Interviewer: The binder covers a patch of helices and neighbouring strands on an ArsR family transcriptional regulator from Thermococcus. The target reads: MKSIRVMKALEDGPKTIEEIAETTKLPKMEVRRYLLRFLEQGKIESYQKDGKLFWKIREKDEAEEEFKYI

The starting nanobody, numbered sequentially along its chain, reads: DVQLVESGGGLVQPGGSLRLSCAASGRTFSTNSMGWFRQAPGKEREFVVAITSDGSTIDAVSLEGRFTISRDNAKNTVYLQINSLRPEDTAVYYCASDDTNYLHLLEHPLMYQYWGQGTLVTVSS

The predicted pose of the binder on its target:
Amino acid sequence: MKSIRVMKALEDGPKTIEEIAETTKLPKMEVRRYLLRFLEQGKIESYQKDGKLFWKIREKDEAEEEFKYI
Amino acid sequence: DVQLVESGGGLVQPGGSLRLSCAASGRTFSTNSMGWFRQAPGKEREFVVAITSDGSTIDAVSLEGRFTISRDNAKNTVYLQINSLRPEDTAVYYCASDDTNYLHLLEHPLMYQYWGQGTLVTVSS
């Protein structure tokens, strides 16, 4: 259930690891383990903005989106 | 929040030396670990060297000690000394910071919460 809490924390937008830890009430190191697992599974991605590391749910590419509507 | 600004990049000759600086703003510099990473065009960002808040260091074995990190907590600054420069050292060099002080974890870029924008080092061939 803890891994679900981490994924749910990202549903309303990208977050830093500190924001995820605060939202889930989980230690930062434990949150980091779940994030790395989700990254390996292709469920999330990381990026840098304004000098910070952010995490977000991976979006489908444009080809997949076009196929969905055709 | 922590803001990191690298400086000291530029054009250098092979065999030369260069010192990069990373000035940190915000609180907690003295309790944070600091790391240097680099990224050459078309390559993944790679670990160079890191230092814990208590001064313990770890460097990338492939760089064979040519890269030395130091910190000055009074100035909130970390330095990267690069010796015996080679053309393959051409890259953008990034400073990074996190409150994790487990030395072996500091080789991994996803352990770092805060990042600078980078400074370019070009070694002419």

How do they meet?

Designer: Every structure and outcome here is a computational prediction, not an assay result. The binder relies mainly on its CDR3 loop. Its D98 and D99 face the target's basic K28 and R32, its L110 rests against L36, L53 and W55, and its backbone at 113 and 115 hydrogen-bonds to L53 and G51. Each trial is compared with the incumbent, the best design so far.

Interviewer: What does Q to E at position 113 do?

Designer: It is predicted to bind far worse. The backbone bond to L53 survives, but the new carboxylate sits near the target's E18, so repulsion is a likely cause. The binder's D98 also loses its salt bridge to K28.

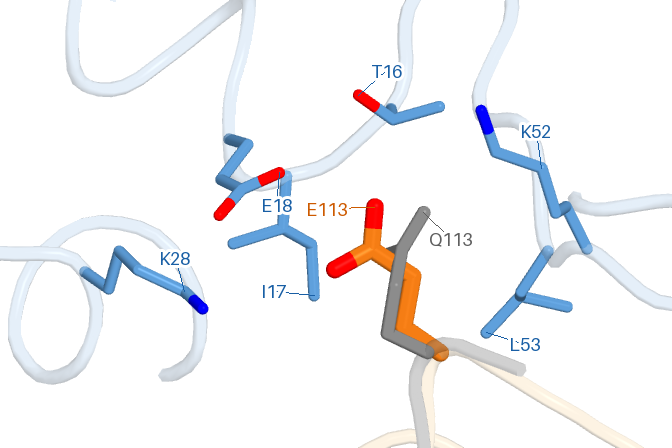
Q to E at 113 near the target's E18 and L53, with the old side chain gray, the new orange and target residues blue. Only one of the repeated predictions is pictured each time, with dashes for its possible hydrogen bonds; some don't hold up in repeat predictions, and the text doesn't count them.

Interviewer: And the opposite charge, Q to R at 113?

Designer: That is predicted to impair binding severely. Arginine might seem a natural partner for E18, but no reliable binding arrangement emerges, so contacts cannot explain the result.

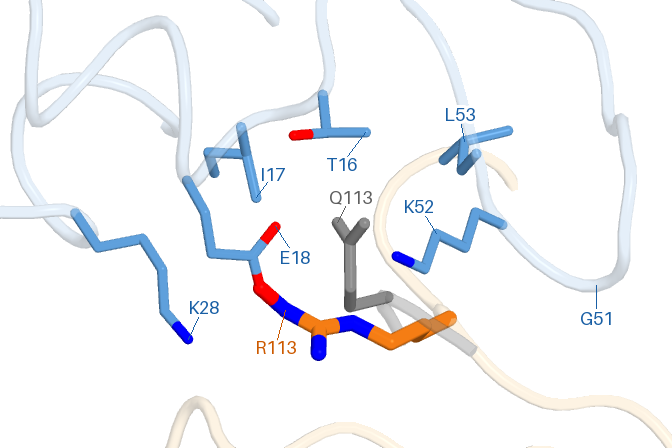
Q to R at 113, with the target's E18, K28 and L53.

Interviewer: What about P to E at position 109, also in CDR3?

Designer: It is predicted to improve binding and becomes the incumbent. Neither residue touches the target consistently, and the binder's L105 loses its packing against M29. Removing proline may free the loop, but the contacts offer no explanation.

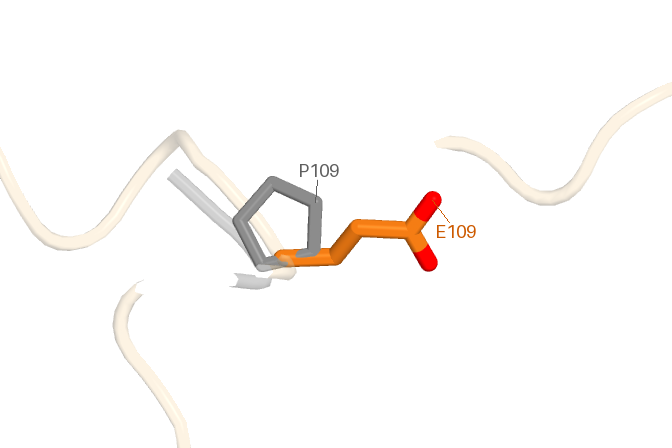
P to E at 109, with no target residue close enough to draw.

Interviewer: With E109 in place, how does Q to S at 113 fare?

Designer: It scores below the incumbent. Serine keeps the backbone bond and adds a hydrogen bond to the target's E18, but the binder's Y114 loses the one it makes to E18 in the incumbent. That may be a poor trade.

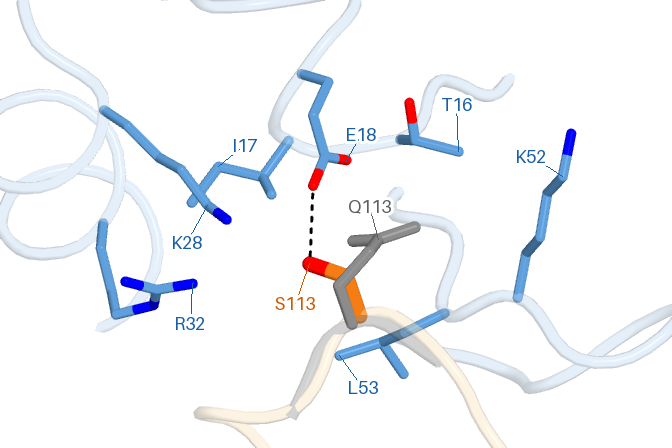
Q to S at 113, with the target's E18 and L53.

Interviewer: Suppose we combine L to F at 110, Q to Y at 113 and Y to R at 114?

Designer: The combination is predicted to be very damaging. It alters residues that meet the target's hydrophobic patch, L53 backbone, E18 and K52, and the model finds no convincing placement. No single change can be blamed.

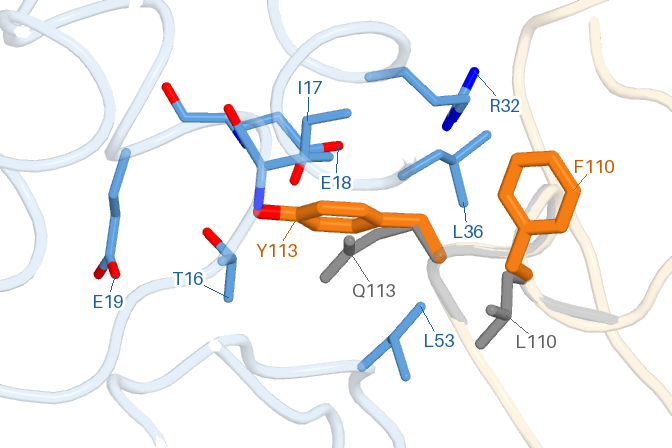
L to F at 110 and Q to Y at 113, overlaid on the earlier pose near the target's E18, L36 and L53.

Interviewer: And D to L at 98, T to F at 100 and Y to F at 114?

Designer: Together they are predicted to bind much worse, with no dependable complex. They remove the carboxylate that pairs with the target's K28 and R32 and the hydroxyl available to E18, while adding bulk near M29. Any of these could contribute.

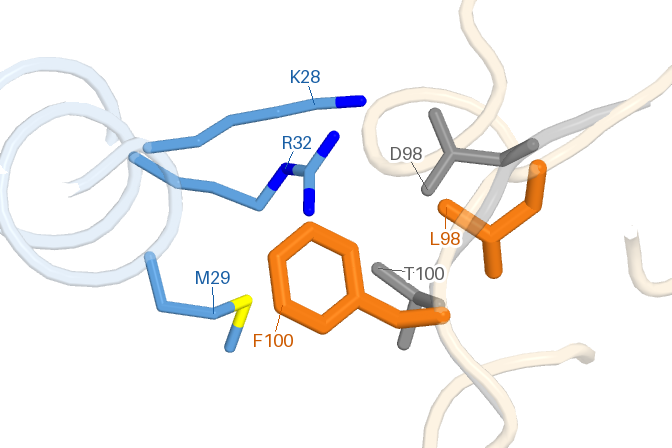
D to L at 98 and T to F at 100, overlaid on the earlier pose near the target's K28, M29 and R32.

Interviewer: What happens with Q to I at 113?

Designer: It is predicted to be deleterious. The backbone bond holds, but a nonpolar side chain now presses against the target's charged E18. Despite new contacts elsewhere, the binder's D98 loses K28 and its L110 loses L53, suggesting an unhelpful shift of the loop.

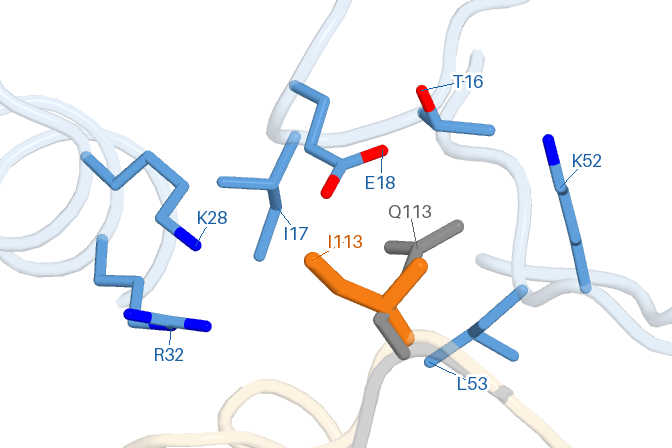
Q to I at 113, with the target's E18, K28 and L53.

Interviewer: How about D to E at 98, L to I at 110 and Q to N at 113?

Designer: These conservative changes score far below the incumbent. E98 reaches the target's R32 but no longer K28. I110 keeps L36 and W55 while trading L53 for R32 and L35, and N113 retains the backbone bond. The lost salt bridge is a suspect, though nothing isolates it.

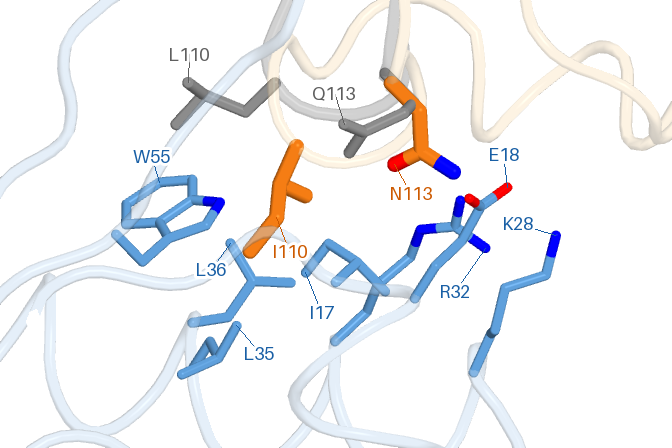
L to I at 110 and Q to N at 113, with the target's E18, R32, L35, L36 and W55.

Interviewer: What does L to H at 110 do alone?

Designer: It is predicted to impair binding. Histidine keeps the target's W55, meets L39 and hydrogen-bonds to S46, but gives up L36 and L53. The binder's links from D98 to K28 and Y114 to E18 also disappear. A polar ring probably suits this greasy patch poorly.

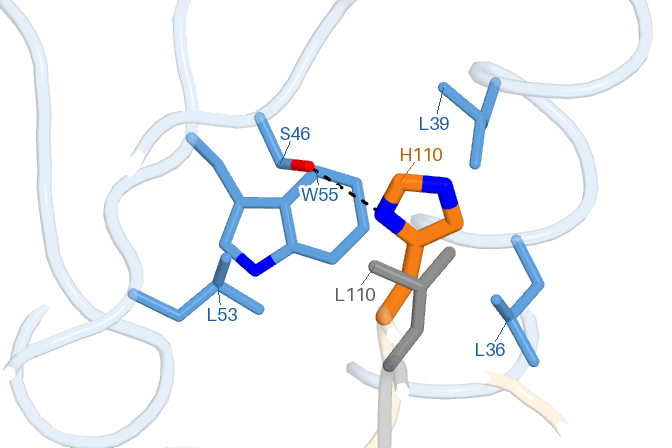
L to H at 110, with the target's L36, L39, S46 and W55.

Interviewer: And Y to V at position 114?

Designer: That is predicted to be strongly deleterious. Tyrosine lies against the target's K52 and hydrogen-bonds to E18, whereas valine only grazes G51. The ring's reach and its hydroxyl could both matter.

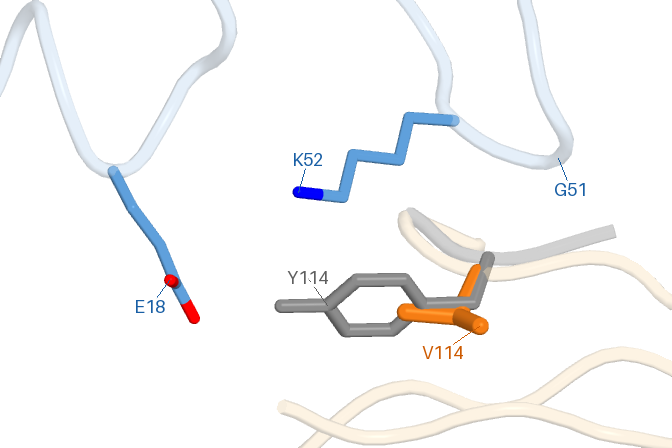
Y to V at 114, with the target's E18, G51 and K52.

Interviewer: What about Y to F at position 112?

Designer: It is predicted to be neutral, so tyrosine stays. Either ring merely brushes the target's L53, and the hydroxyl appears to add little.

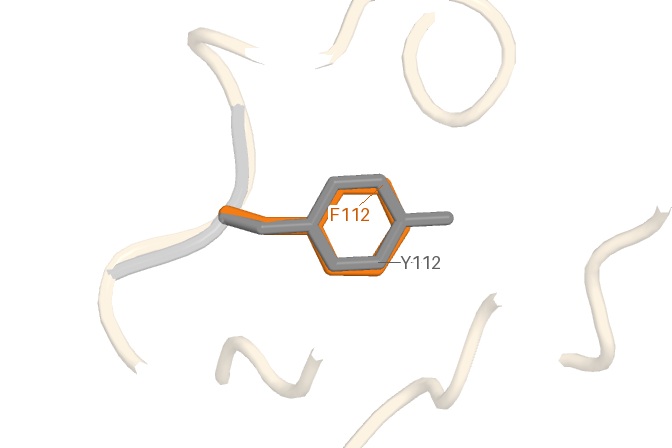
Y to F at 112, with no target residue close enough to draw.

Interviewer: How does M to W at position 111 fare?

Designer: It is predicted to bind far worse. Tryptophan keeps methionine's packing and backbone hydrogen bond with the target's R32, and adds M29 and L36. The contacts do not explain the loss, although a large, rigid ring may be awkward here.

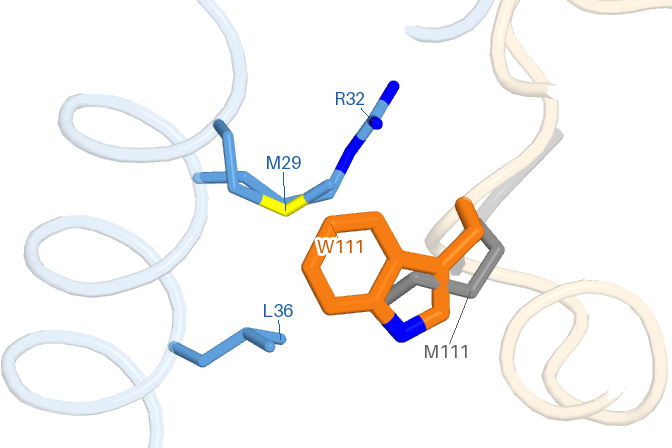
M to W at 111, with the target's M29, R32 and L36.

Interviewer: What of N to Y at 32, in the binder's CDR1, with L to V at 110 and Q to G at 113?

Designer: The set is predicted to be advantageous, and the incumbent takes all three. Y32, like the asparagine, makes no lasting target contact. V110 nestles against the target's R32, L35, L36 and W55, and G113 keeps the L53 bond with no side chain beside E18. The binder's D99 gains a salt bridge to R32, H108 meets L36, and M111 meets M29 while losing its backbone bond to R32. Smaller residues may let the loop settle, but the credit cannot be divided.

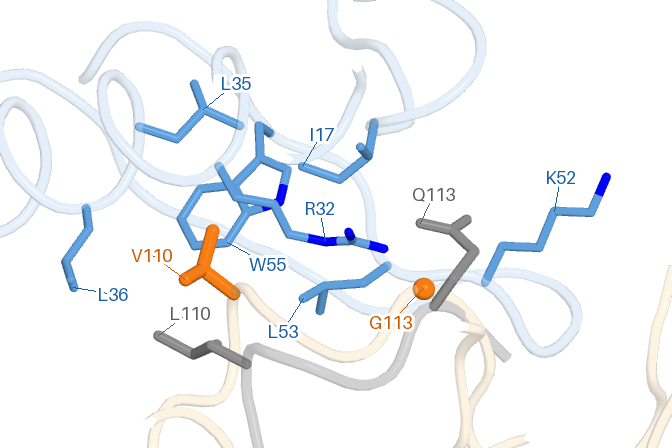
L to V at 110 and Q to G at 113, with the target's R32, L35, L36, L53 and W55.

Interviewer: From there, what does D to N at 98 do?

Designer: It is predicted to bind worse. Asparagine has a similar shape but no charge, and the salt bridges to the target's K28 and R32 give way to a faint touch on R32. That points to charge as important.

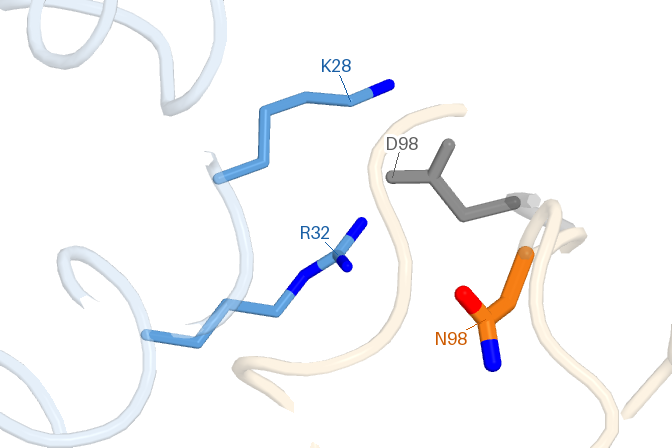
D to N at 98, with the target's K28 and R32.

Interviewer: And E to M at 109?

Designer: It is predicted to be tolerated, without gain, so glutamate remains. Both residues only skim the target's S46 and L53, suggesting that the earlier improvement did not depend on negative charge.

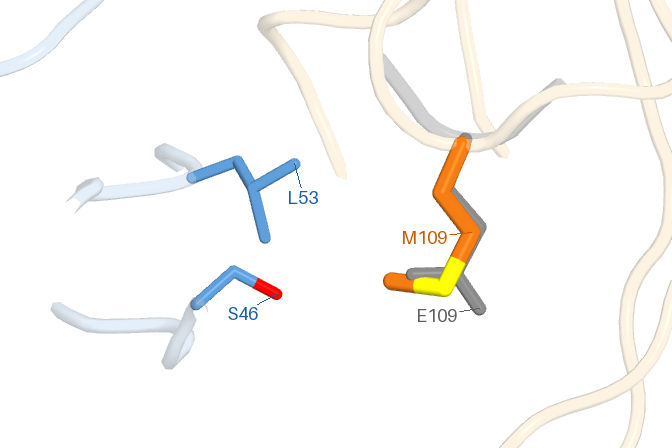
E to M at 109, with the target's S46 and L53.

Interviewer: What about T to A at position 100?

Designer: It is predicted to be beneficial and is carried forward. Threonine leans on the target's R32, while alanine hardly reaches R32 or M29. No new contact accounts for the gain, though R32 may have more room beside the binder's aspartates.

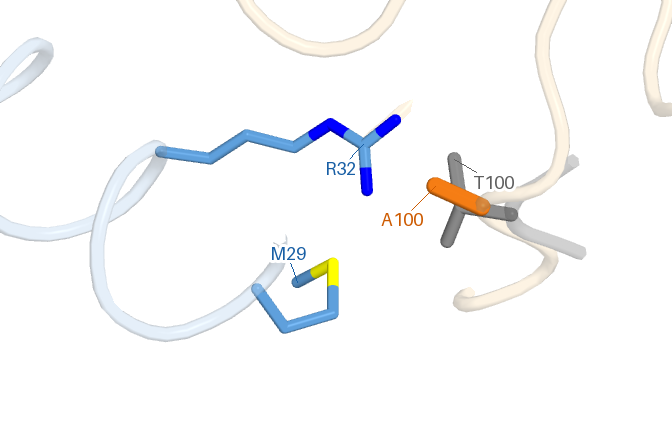
T to A at 100, with the target's M29 and R32.

Interviewer: And L to V at position 105, in CDR3?

Designer: It scores about level with the incumbent, which keeps leucine. Valine loses only a marginal contact with the target's M29, apparently a dispensable one.

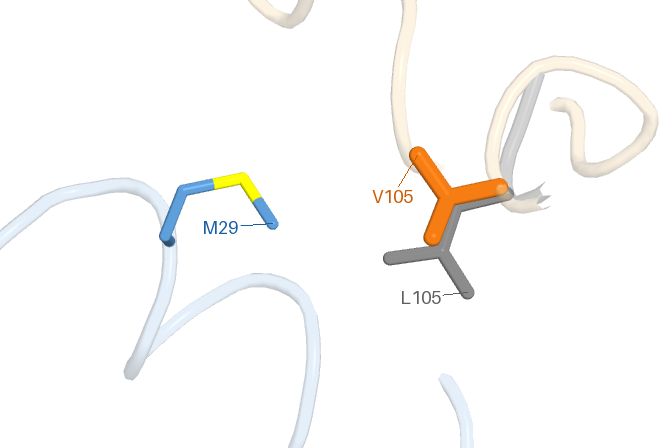
L to V at 105, with the target's M29.

Interviewer: What happens with D to W at 98, M to E at 111 and Y to N at 114?

Designer: They are predicted to impair binding greatly, and no trustworthy pose results. They replace the side chains that serve the target's K28, R32, M29, E18 and K52, so their separate costs are unknown.

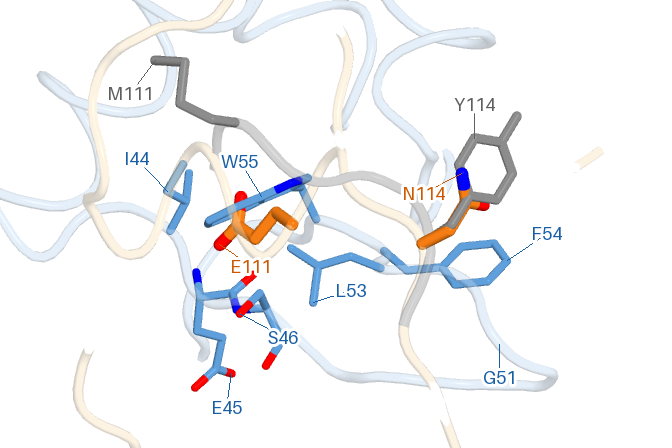
M to E at 111 and Y to N at 114, overlaid on the earlier pose near the target's G51, L53 and W55.

Interviewer: How does D to S at position 99 fare?

Designer: It scores below the incumbent. Aspartate forms salt bridges with the target's K28 and R32, whereas serine just brushes K28, and the neighbouring D98 loses K28 too. The acidic pair seems to work together.

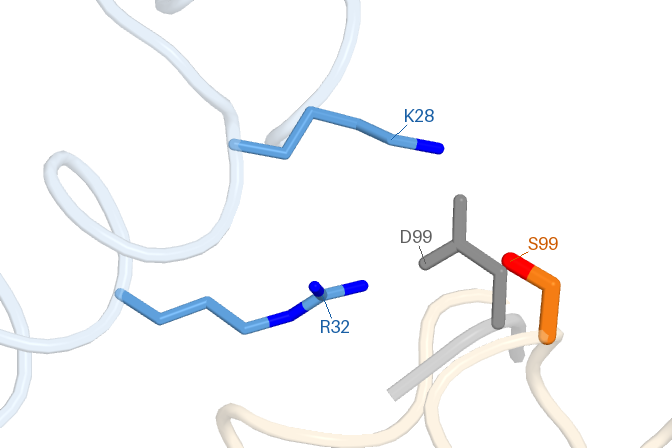
D to S at 99, with the target's K28 and R32.

Interviewer: Which design comes out best overall?

Designer: The one carrying Y32, A100, E109, V110 and G113, which is predicted to bind far better than the start, with a confidently modelled interface. It reads: DVQLVESGGGLVQPGGSLRLSCAASGRTFSTYSMGWFRQAPGKEREFVVAITSDGSTIDAVSLEGRFTISRDNAKNTVYLQINSLRPEDTAVYYCASDDANYLHLLEHEVMYGYWGQGTLVTVSS

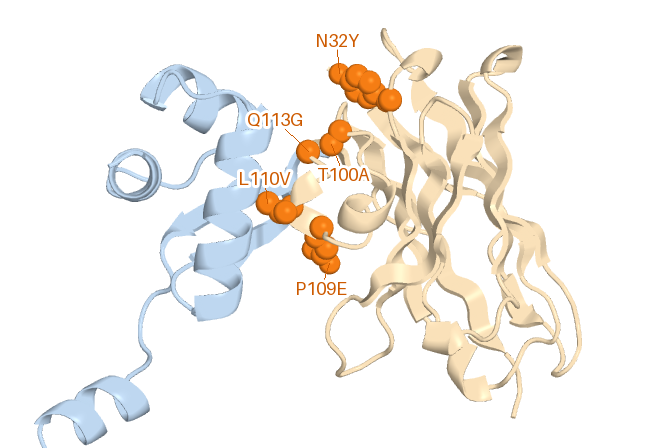
The final complex, with the target pale blue, the binder pale orange and side chains that differ from the start as orange spheres.

Interviewer: So what does this target want from a binder?

Designer: The predictions favor aspartates at binder positions 98 and 99 facing K28 and R32, with a small residue at 100. They favor an aliphatic side chain at 110 against L36 and W55, methionine at 111 against M29 and R32, and tyrosine at 114 spanning E18 and K52. The backbone at 113 and 115 holds L53 and G51. The best design has glycine at 113 and valine at 110, though their benefit appears only in combination with Y32. The predictions disfavor neutralizing either aspartate, histidine at 110, tryptophan at 111, valine at 114, and either charge, serine or isoleucine at 113.